# Reading a Nanobody Interface on a GNAT Acetyltransferase

## The surface under the binder

The target is an Actinomycetes protein of the GNAT acetyltransferase family, a family that transfers acetyl groups from acetyl-CoA; the sequence may be one domain of a longer protein. The binder is a nanobody, and its residues are numbered sequentially along the chain shown, not by an antibody scheme.

Target sequence: MHIDFVSWDDPEGAALRAGQRAEIAERYGTPDSEPGTPPSASDIAVFALVRAADGTAVACGGLRDLGPDAGGEVKRMYVPPAHRGSGAASLLLAALEDWARGQGWGRLRLETGDRQPDAVRFYRKSGYAPVEPFGAYADSPSSLCLGKDL

Starting binder sequence: QVQLQESGGGLVQAGGSLRLSCAASGSTSSIFLTGWYRQAPGKEREFVAGILRSGGAYYADSVKGRFTISRDNAKNTVYLQMNSLKPEDTAVYYCAVLYLGERKSISFDAESYDYWGQGTQVTVSS

In silico complex, binder last:
Amino acid sequence: MHIDFVSWDDPEGAALRAGQRAEIAERYGTPDSEPGTPPSASDIAVFALVRAADGTAVACGGLRDLGPDAGGEVKRMYVPPAHRGSGAASLLLAALEDWARGQGWGRLRLETGDRQPDAVRFYRKSGYAPVEPFGAYADSPSSLCLGKDL
Amino acid sequence: QVQLQESGGGLVQAGGSLRLSCAASGSTSSIFLTGWYRQAPGKEREFVAGILRSGGAYYADSVKGRFTISRDNAKNTVYLQMNSLKPEDTAVYYCAVLYLGERKSISFDAESYDYWGQGTQVTVSS
Repeated sequence: MHIDFVSWDDPEGAALRAGQRAEIAERYGTPDSEPGTPPSASDIAVFALVRAADGTAVACGGLRDLGPDAGGEVKRMYVPPAHRGSGAASLLLAALEDWARGQGWGRLRLETGDRQPDAVRFYRKSGYAPVEPFGAYADSPSSLCLGKDL
Repeated sequence: QVQLQESGGGLVQAGGSLRLSCAASGSTSSIFLTGWYRQAPGKEREFVAGILRSGGAYYADSVKGRFTISRDNAKNTVYLQMNSLKPEDTAVYYCAVLYLGERKSISFDAESYDYWGQGTQVTVSS
């Protein structure tokens, strides 16, 4: 495996994010339930892919800058079903955390739906713990927010 | 700027166990990944196991279920617990560390590691 830090507009990254949206729509029967502003090239500070040895992009994720002294938000972490259990998500999250430390950020936070136990388990194993809802998530009763000091 | 010292190698009978240590000194706080590699005579150096700063662990298929990698951050030391050893595990074992730095594309193969230890011999007799 290897890591590529790429533009938000990278075509393979866009395809992975489309796959995530399709999987969420299939699982919950609705195309969109995300609170707040969707991420964009203008507010994503860093975006990365994990690639298999053959060059196939098998995971993506990025960090949104939450502003001065607020650290970042983990956004659009996705591994397609065929590549789960490979350690790609752990590698990607570790690389994003390393990038954030290099920027002097003191913490990362994220939101996940309360009906995504695999995601919750993954972040808990990665050292994330429940935190107060933040930003637009403060108004969403179905949101679970997790955070990690860096 | 980092020095790595392996220890714990030696001679052991098949089925036995050894624990290797990789002690790091110097600029250790930014290490992203620590890996164990091995090289048998006449063969290329091969990956054995790796551990992220966050604790995520990776194993070569040939050692899964037998070897466990772990870390003690207070001692800046990474361990390789080797159980159920076989004669084919005989090799010089090297630890190595990788920093991401500001690189935009990073492969996790042997040539991407920044610092290497001197190696410790493991010999498994039948």

The nanobody covers two neighboring elements of the target. One is the strand at the start of the chain, from His2 to Phe5, with Met1 just before it. The other is a helix whose covered face includes Ser90, Leu91, Ala94, Ala95 and Asp98. Between them they offer apolar side chains, exposed strand backbone and acidic groups at Asp4, Glu97 and Asp98.

In the starting design, the binder's CDR1 places Phe32 on the helix, CDR2 adds Leu52 and Tyr58, and CDR3 runs beside the strand. Everything here is computed, not measured: each structure is a model, and each reported effect rests on the interface score that a structure prediction model gives.

## CDR1 beside Asp98

The first candidate carries the mutation serine 30 to arginine. In the starting design, the binder's Ser30 only grazes the target's Asp98. The candidate is superior by the score and becomes the best design so far, so Arg30 is carried forward. Arg30 now forms a salt bridge with Asp98 and hydrogen-bonds to its backbone, while the binder's Phe32 gains contact with Ile3. Opposite charges probably explain much of the gain.

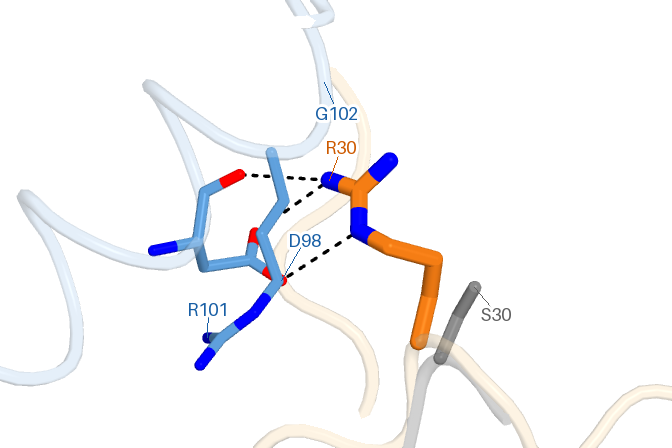
Close-up of serine 30 to arginine with the target's Asp98, Arg101 and Gly102; the old side chain is gray, the new one orange and the target blue. Each close-up shows one of several predicted models, with close polar atoms joined by dashes; only those that persist from model to model count as bonds in the text.

## CDR3 along the strand and the helix

The next candidate has the mutation isoleucine 106 to tryptophan. The binder's Ile106 pairs backbone to backbone with the target's Ile3 and rests against Phe5. Predicted affinity is much lower, and the mutation is not kept. The model no longer places the complex with confidence, so there are no new contacts to interpret. Tryptophan's bulk may be too much for this site.

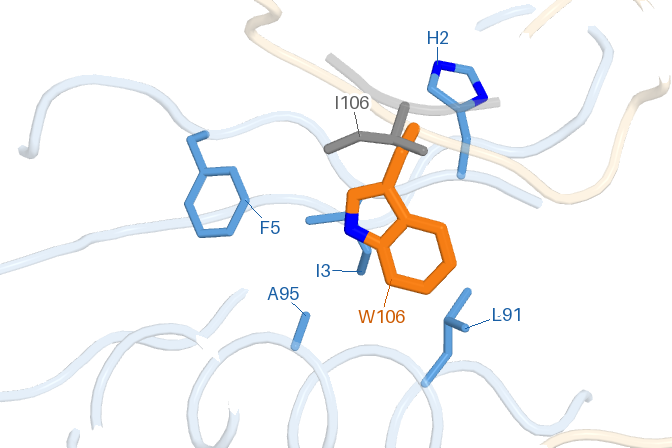
Close-up of isoleucine 106 to tryptophan with the target's His2, Ile3, Phe5, Leu91 and Ala95.

Arginine 103 to serine comes next. The binder's Arg103 makes only marginal contact with the target's Phe5. Even so, the candidate is far inferior by the score, and Arg103 stays. The predicted arrangement is again unreliable, and so slight a contact does not explain so large a drop.

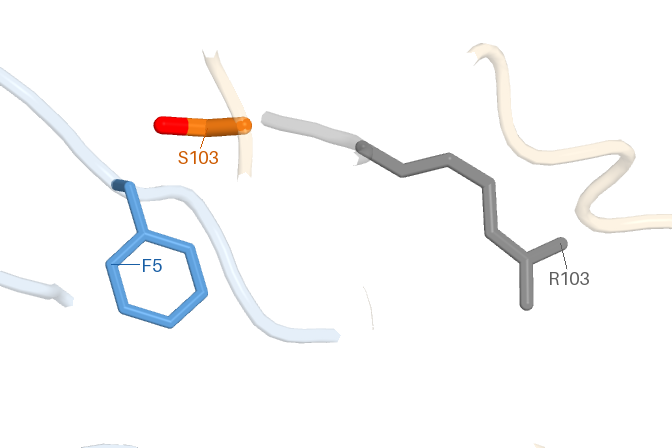
Arginine 103 to serine, laid onto the earlier design's pose, with the target's Phe5.

A gentler mutation at position 106 is isoleucine 106 to leucine, which starts from the same pairing with Ile3 and contact with Phe5. It is predicted to diminish binding, though less drastically than tryptophan, and is dropped. Leu106 keeps the backbone pairing but loses Phe5, and the binder's Phe32 loses Ile3. Since leucine is as apolar as isoleucine, side-chain shape is the likelier issue.

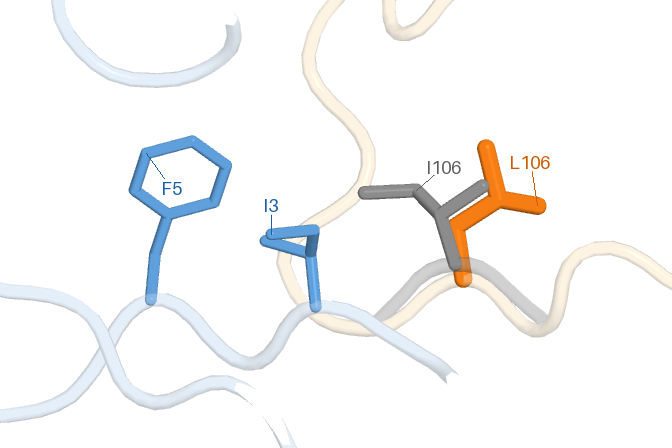
Close-up of isoleucine 106 to leucine with the target's Ile3 and Phe5.

Leucine 100 to methionine tests a residue that sits on the target's Ala95 and Asp98. The candidate is far inferior by the score, and Leu100 remains. Met100 touches Ile3, Phe5 and Asp98 but not Ala95; elsewhere, Phe32 loses Ile3 and Ile106 loses Phe5. These losses fit the direction of the result, but do not clearly account for its size.

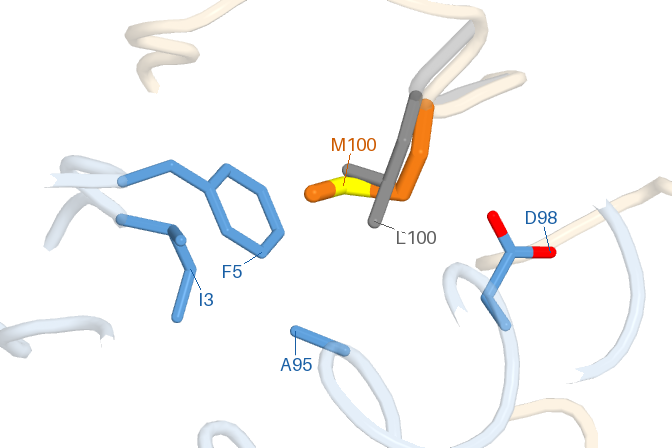
Close-up of leucine 100 to methionine with the target's Ile3, Phe5, Ala95 and Asp98.

## CDR2 on the helix, and serine 105 on the strand

In the next candidate the mutation is tyrosine 58 to methionine. The binder's Tyr58 hydrogen-bonds to the backbone of the target's Gly87 and Leu91 and lies against Gly87. Predicted affinity is essentially unchanged, and the best design so far keeps its tyrosine. Met58 holds no lasting contact with the target, and Leu52 loses Ser90. The contacts alone would suggest a penalty, so they do not explain this result.

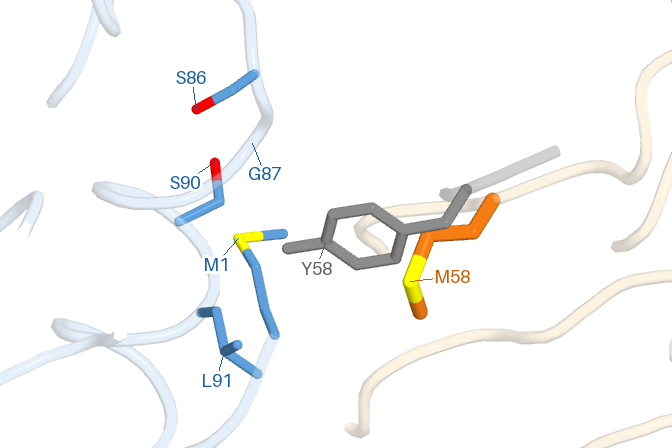
Close-up of tyrosine 58 to methionine with the target's Met1, Ser86, Gly87, Ser90 and Leu91.

Serine 105 to aspartate returns to CDR3, where the binder's Ser105 hydrogen-bonds to the target's Asp4. The mutation is predicted to diminish binding and goes no further. Asp105 finds a hydrogen bond to His2, but now sits near Asp4 with the same negative charge. Repulsion between the two is a plausible cause.

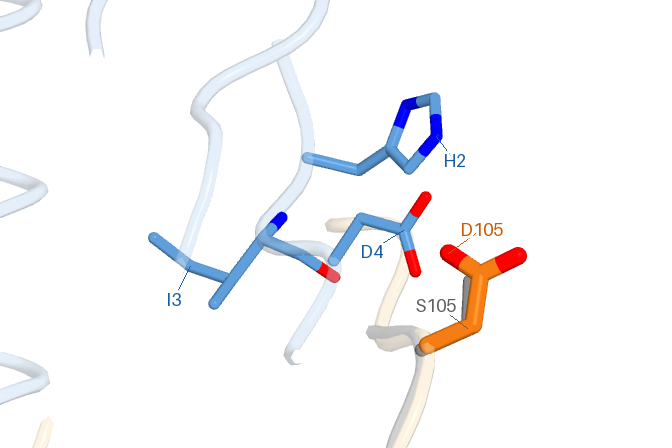
Close-up of serine 105 to aspartate with the target's His2, Ile3 and Asp4.

Leucine 52 to tyrosine alters a CDR2 residue that nestles against the target's Ser90, Leu91 and Ala94. Predicted affinity is much lower, and Leu52 is retained. No dependable placement emerges. Tyrosine is larger and more polar than leucine, and either trait could be unwelcome here.

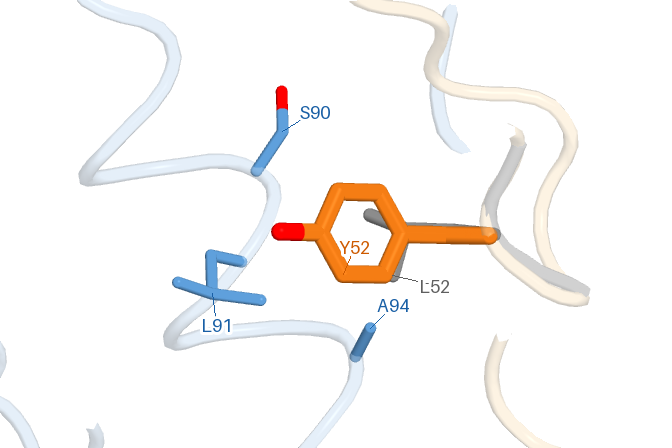
Leucine 52 to tyrosine, laid onto the earlier design's pose, with the target's Ser90, Leu91 and Ala94.

## Asp98 and its neighbors

Arginine 30 to isoleucine revisits the first mutation, removing the side chain that bridges to the target's Asp98 and bonds to its backbone. The candidate is far inferior by the score, so Arg30 stays. The model cannot settle on a binding arrangement. An apolar side chain cannot replace the salt bridge, which likely contributes to the loss.

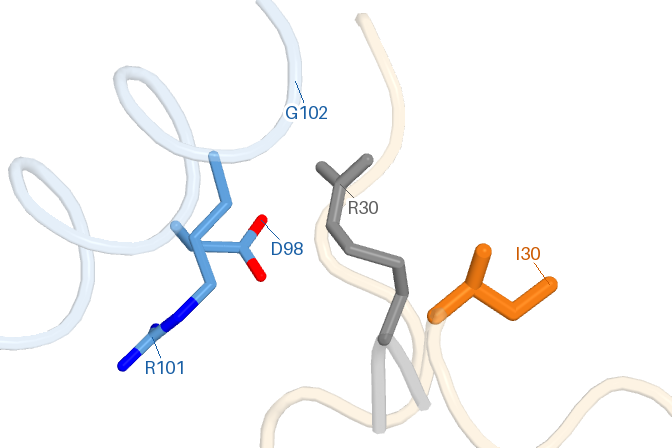
Close-up of arginine 30 to isoleucine with the target's Asp98, Arg101 and Gly102.

Leucine 100 to lysine puts a positive charge where the binder's Leu100 covers the target's Ala95 and Asp98. One might hope for attraction to Asp98. Instead, the mutation is predicted to diminish binding severely, and it is rejected. With no trustworthy pose, any lysine contact is unknown; a charged group is probably a poor substitute for leucine against apolar Ala95.

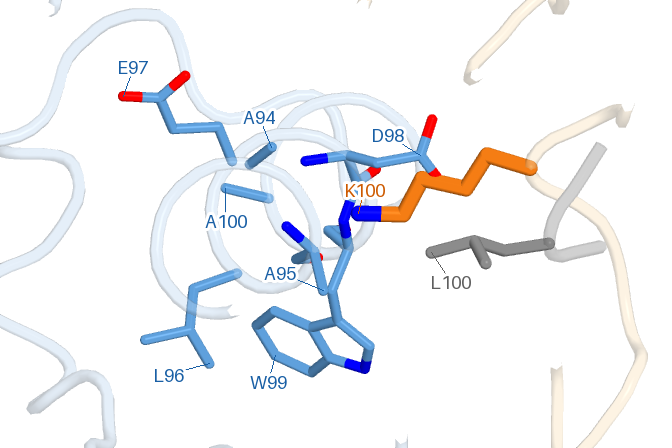
Leucine 100 to lysine, laid onto the earlier design's pose, with the target's helix from Ala94 to Ala100.

Arginine 30 to proline again removes the salt bridge and hydrogen bond to the target's Asp98. Predicted affinity is much lower, and the best design so far is unchanged. The modelled complex is uncertain once more. Like isoleucine, proline has no positive charge to offer Asp98.

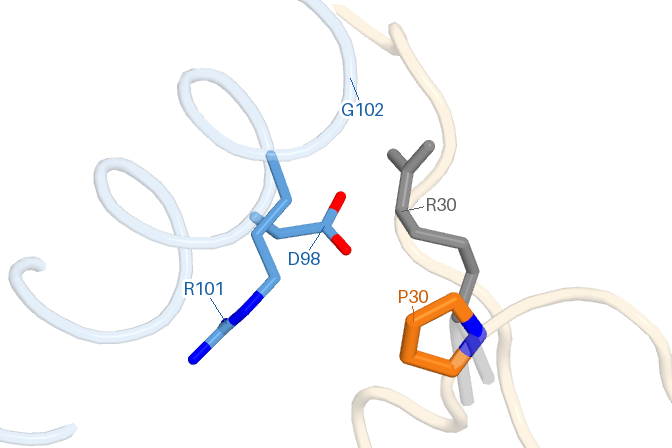
Arginine 30 to proline, laid onto the earlier design's pose, with the target's Asp98, Arg101 and Gly102.

## The apolar patch shared by CDR2 and CDR3

Phenylalanine 108 to tyrosine adds one hydroxyl group to a CDR3 side chain that lies on the target's His2, Ile3 and Leu91. The candidate is far inferior by the score, and Phe108 stays for now. No pose can be relied on. The added polarity may sit badly against Ile3 and Leu91.

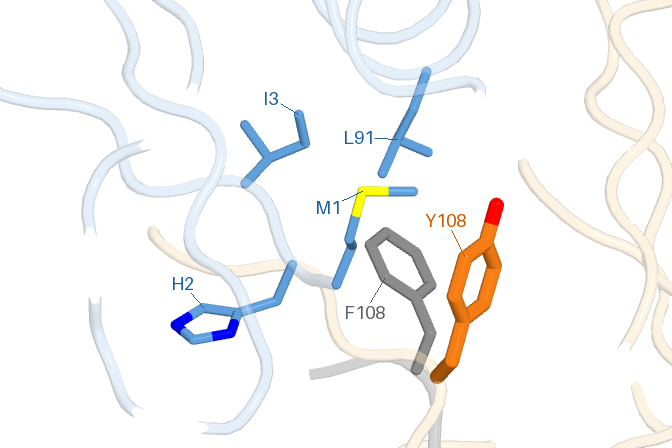
Close-up of phenylalanine 108 to tyrosine with the target's Met1, His2, Ile3 and Leu91.

Leucine 52 to glutamine swaps an apolar side chain for a polar one over the target's Ser90, Leu91 and Ala94. It is predicted to diminish binding strongly and is set aside. The interface is not confidently modelled. Glutamine's polarity is a reasonable suspect beside Leu91 and Ala94.

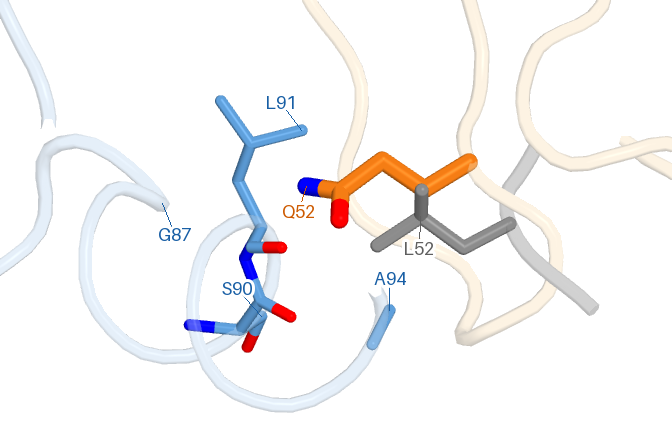
Close-up of leucine 52 to glutamine with the target's Gly87, Ser90, Leu91 and Ala94.

Leucine 52 to methionine keeps the site apolar, facing the same three target residues. Predicted affinity is again much lower, and Leu52 is kept. The pose is too uncertain to show why. Polarity cannot be the whole story at position 52; leucine's particular shape may matter too.

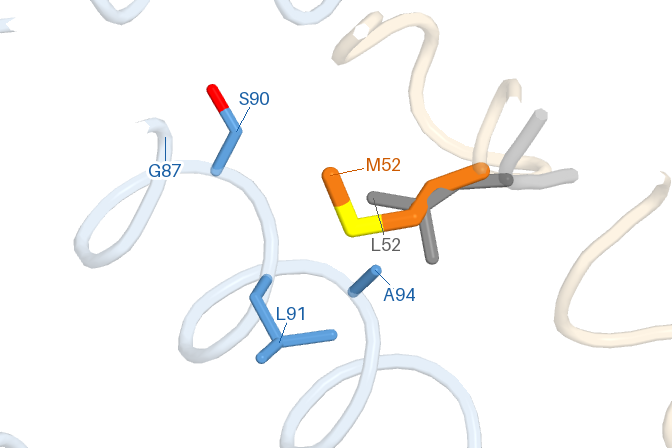
Close-up of leucine 52 to methionine with the target's Gly87, Ser90, Leu91 and Ala94.

Phenylalanine 108 to leucine replaces the aromatic ring over His2, Ile3 and Leu91 with a smaller apolar side chain. The candidate is superior by the score and becomes the best design so far, carrying Leu108 alongside Arg30. Leu108 touches Met1, Ile3 and Leu91, and its backbone pairs with that of Met1. A compact apolar side chain seems to suit this patch.

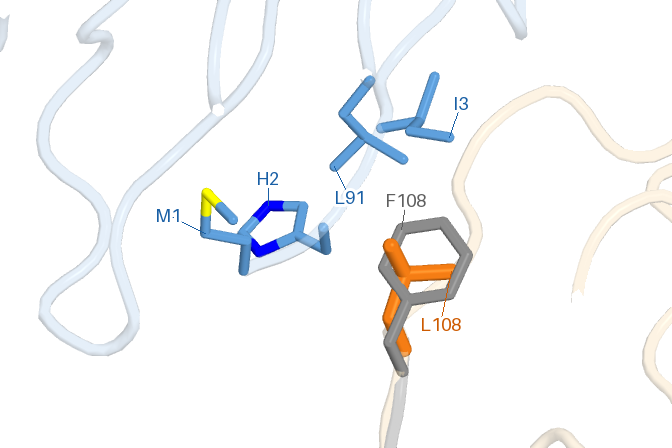
Close-up of phenylalanine 108 to leucine with the target's Met1, His2, Ile3 and Leu91.

## Around Asp4 and around Lys148

Serine 105 to isoleucine removes the small polar side chain that hydrogen-bonds to the target's Asp4. The candidate is far inferior by the score, and Ser105 stays. Ile105 merely leans on Asp4. Leu100 trades Phe5 for Ile3, and Leu108 loses Met1 and Ile3. An apolar side chain is probably a poor partner for charged Asp4.

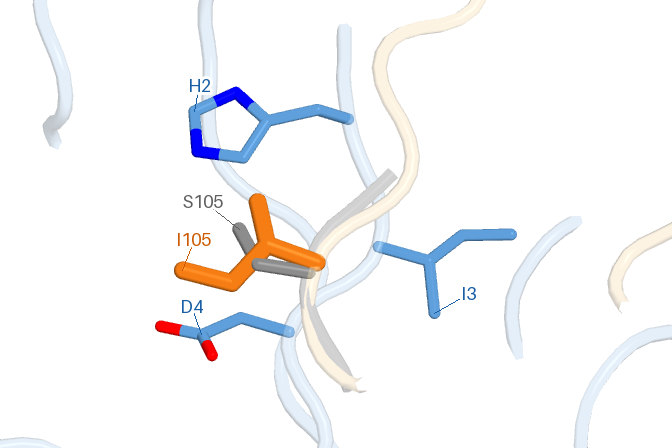
Close-up of serine 105 to isoleucine with the target's His2, Ile3 and Asp4.

Serine 54 to aspartate changes a CDR2 residue that makes only slight contact with the target's Lys148. The mutation is predicted to boost binding, and Asp54 joins Arg30 and Leu108 in the best design so far. Asp54 lies near Glu97, a like charge that should not help, while Tyr58 gains contact with Met1. The listed contacts do not clearly explain the improvement.

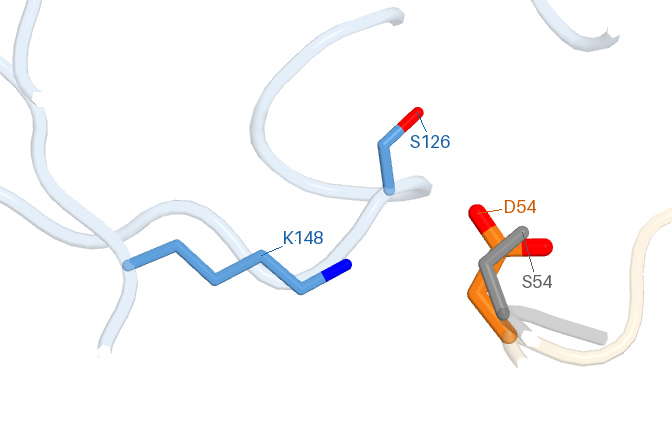
Close-up of serine 54 to aspartate with the target's Ser126 and Lys148.

## The complete interface

The overall best design carries three mutations from the start: serine 30 to arginine, phenylalanine 108 to leucine and serine 54 to aspartate. Together they make it far superior to the starting design by the score, with a confidently predicted interface.

Final binder sequence: QVQLQESGGGLVQAGGSLRLSCAASGSTSRIFLTGWYRQAPGKEREFVAGILRDGGAYYADSVKGRFTISRDNAKNTVYLQMNSLKPEDTAVYYCAVLYLGERKSISLDAESYDYWGQGTQVTVSS

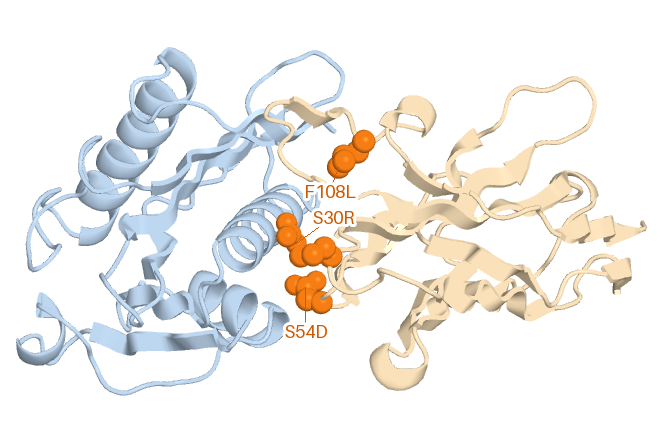
The whole final complex, with the target pale blue, the binder pale orange and the side chains that differ from the start shown as orange spheres.

## What this target wants from a binder

The predictions favor a positive side chain at binder position 30, where arginine meets the target's Asp98; isoleucine and proline both fare much worse. On the helix, they favor leucine at positions 52 and 100. Methionine fails at both in the model, so being apolar is not enough.

Along the strand, they favor isoleucine at 106, small and uncharged serine at 105 beside Asp4, and leucine at 108 over Met1, Ile3 and Leu91. Avoid a negative charge or an apolar side chain at 105, and tyrosine at 108.

Some lessons are less certain. Arg103 appears important and Asp54 helpful, but the contacts do not say why. Tyr58 tolerates methionine by the score, despite its hydrogen bonds. Phe32, which spans the helix and Ile3, is never varied, so its importance is only suggested by its contacts.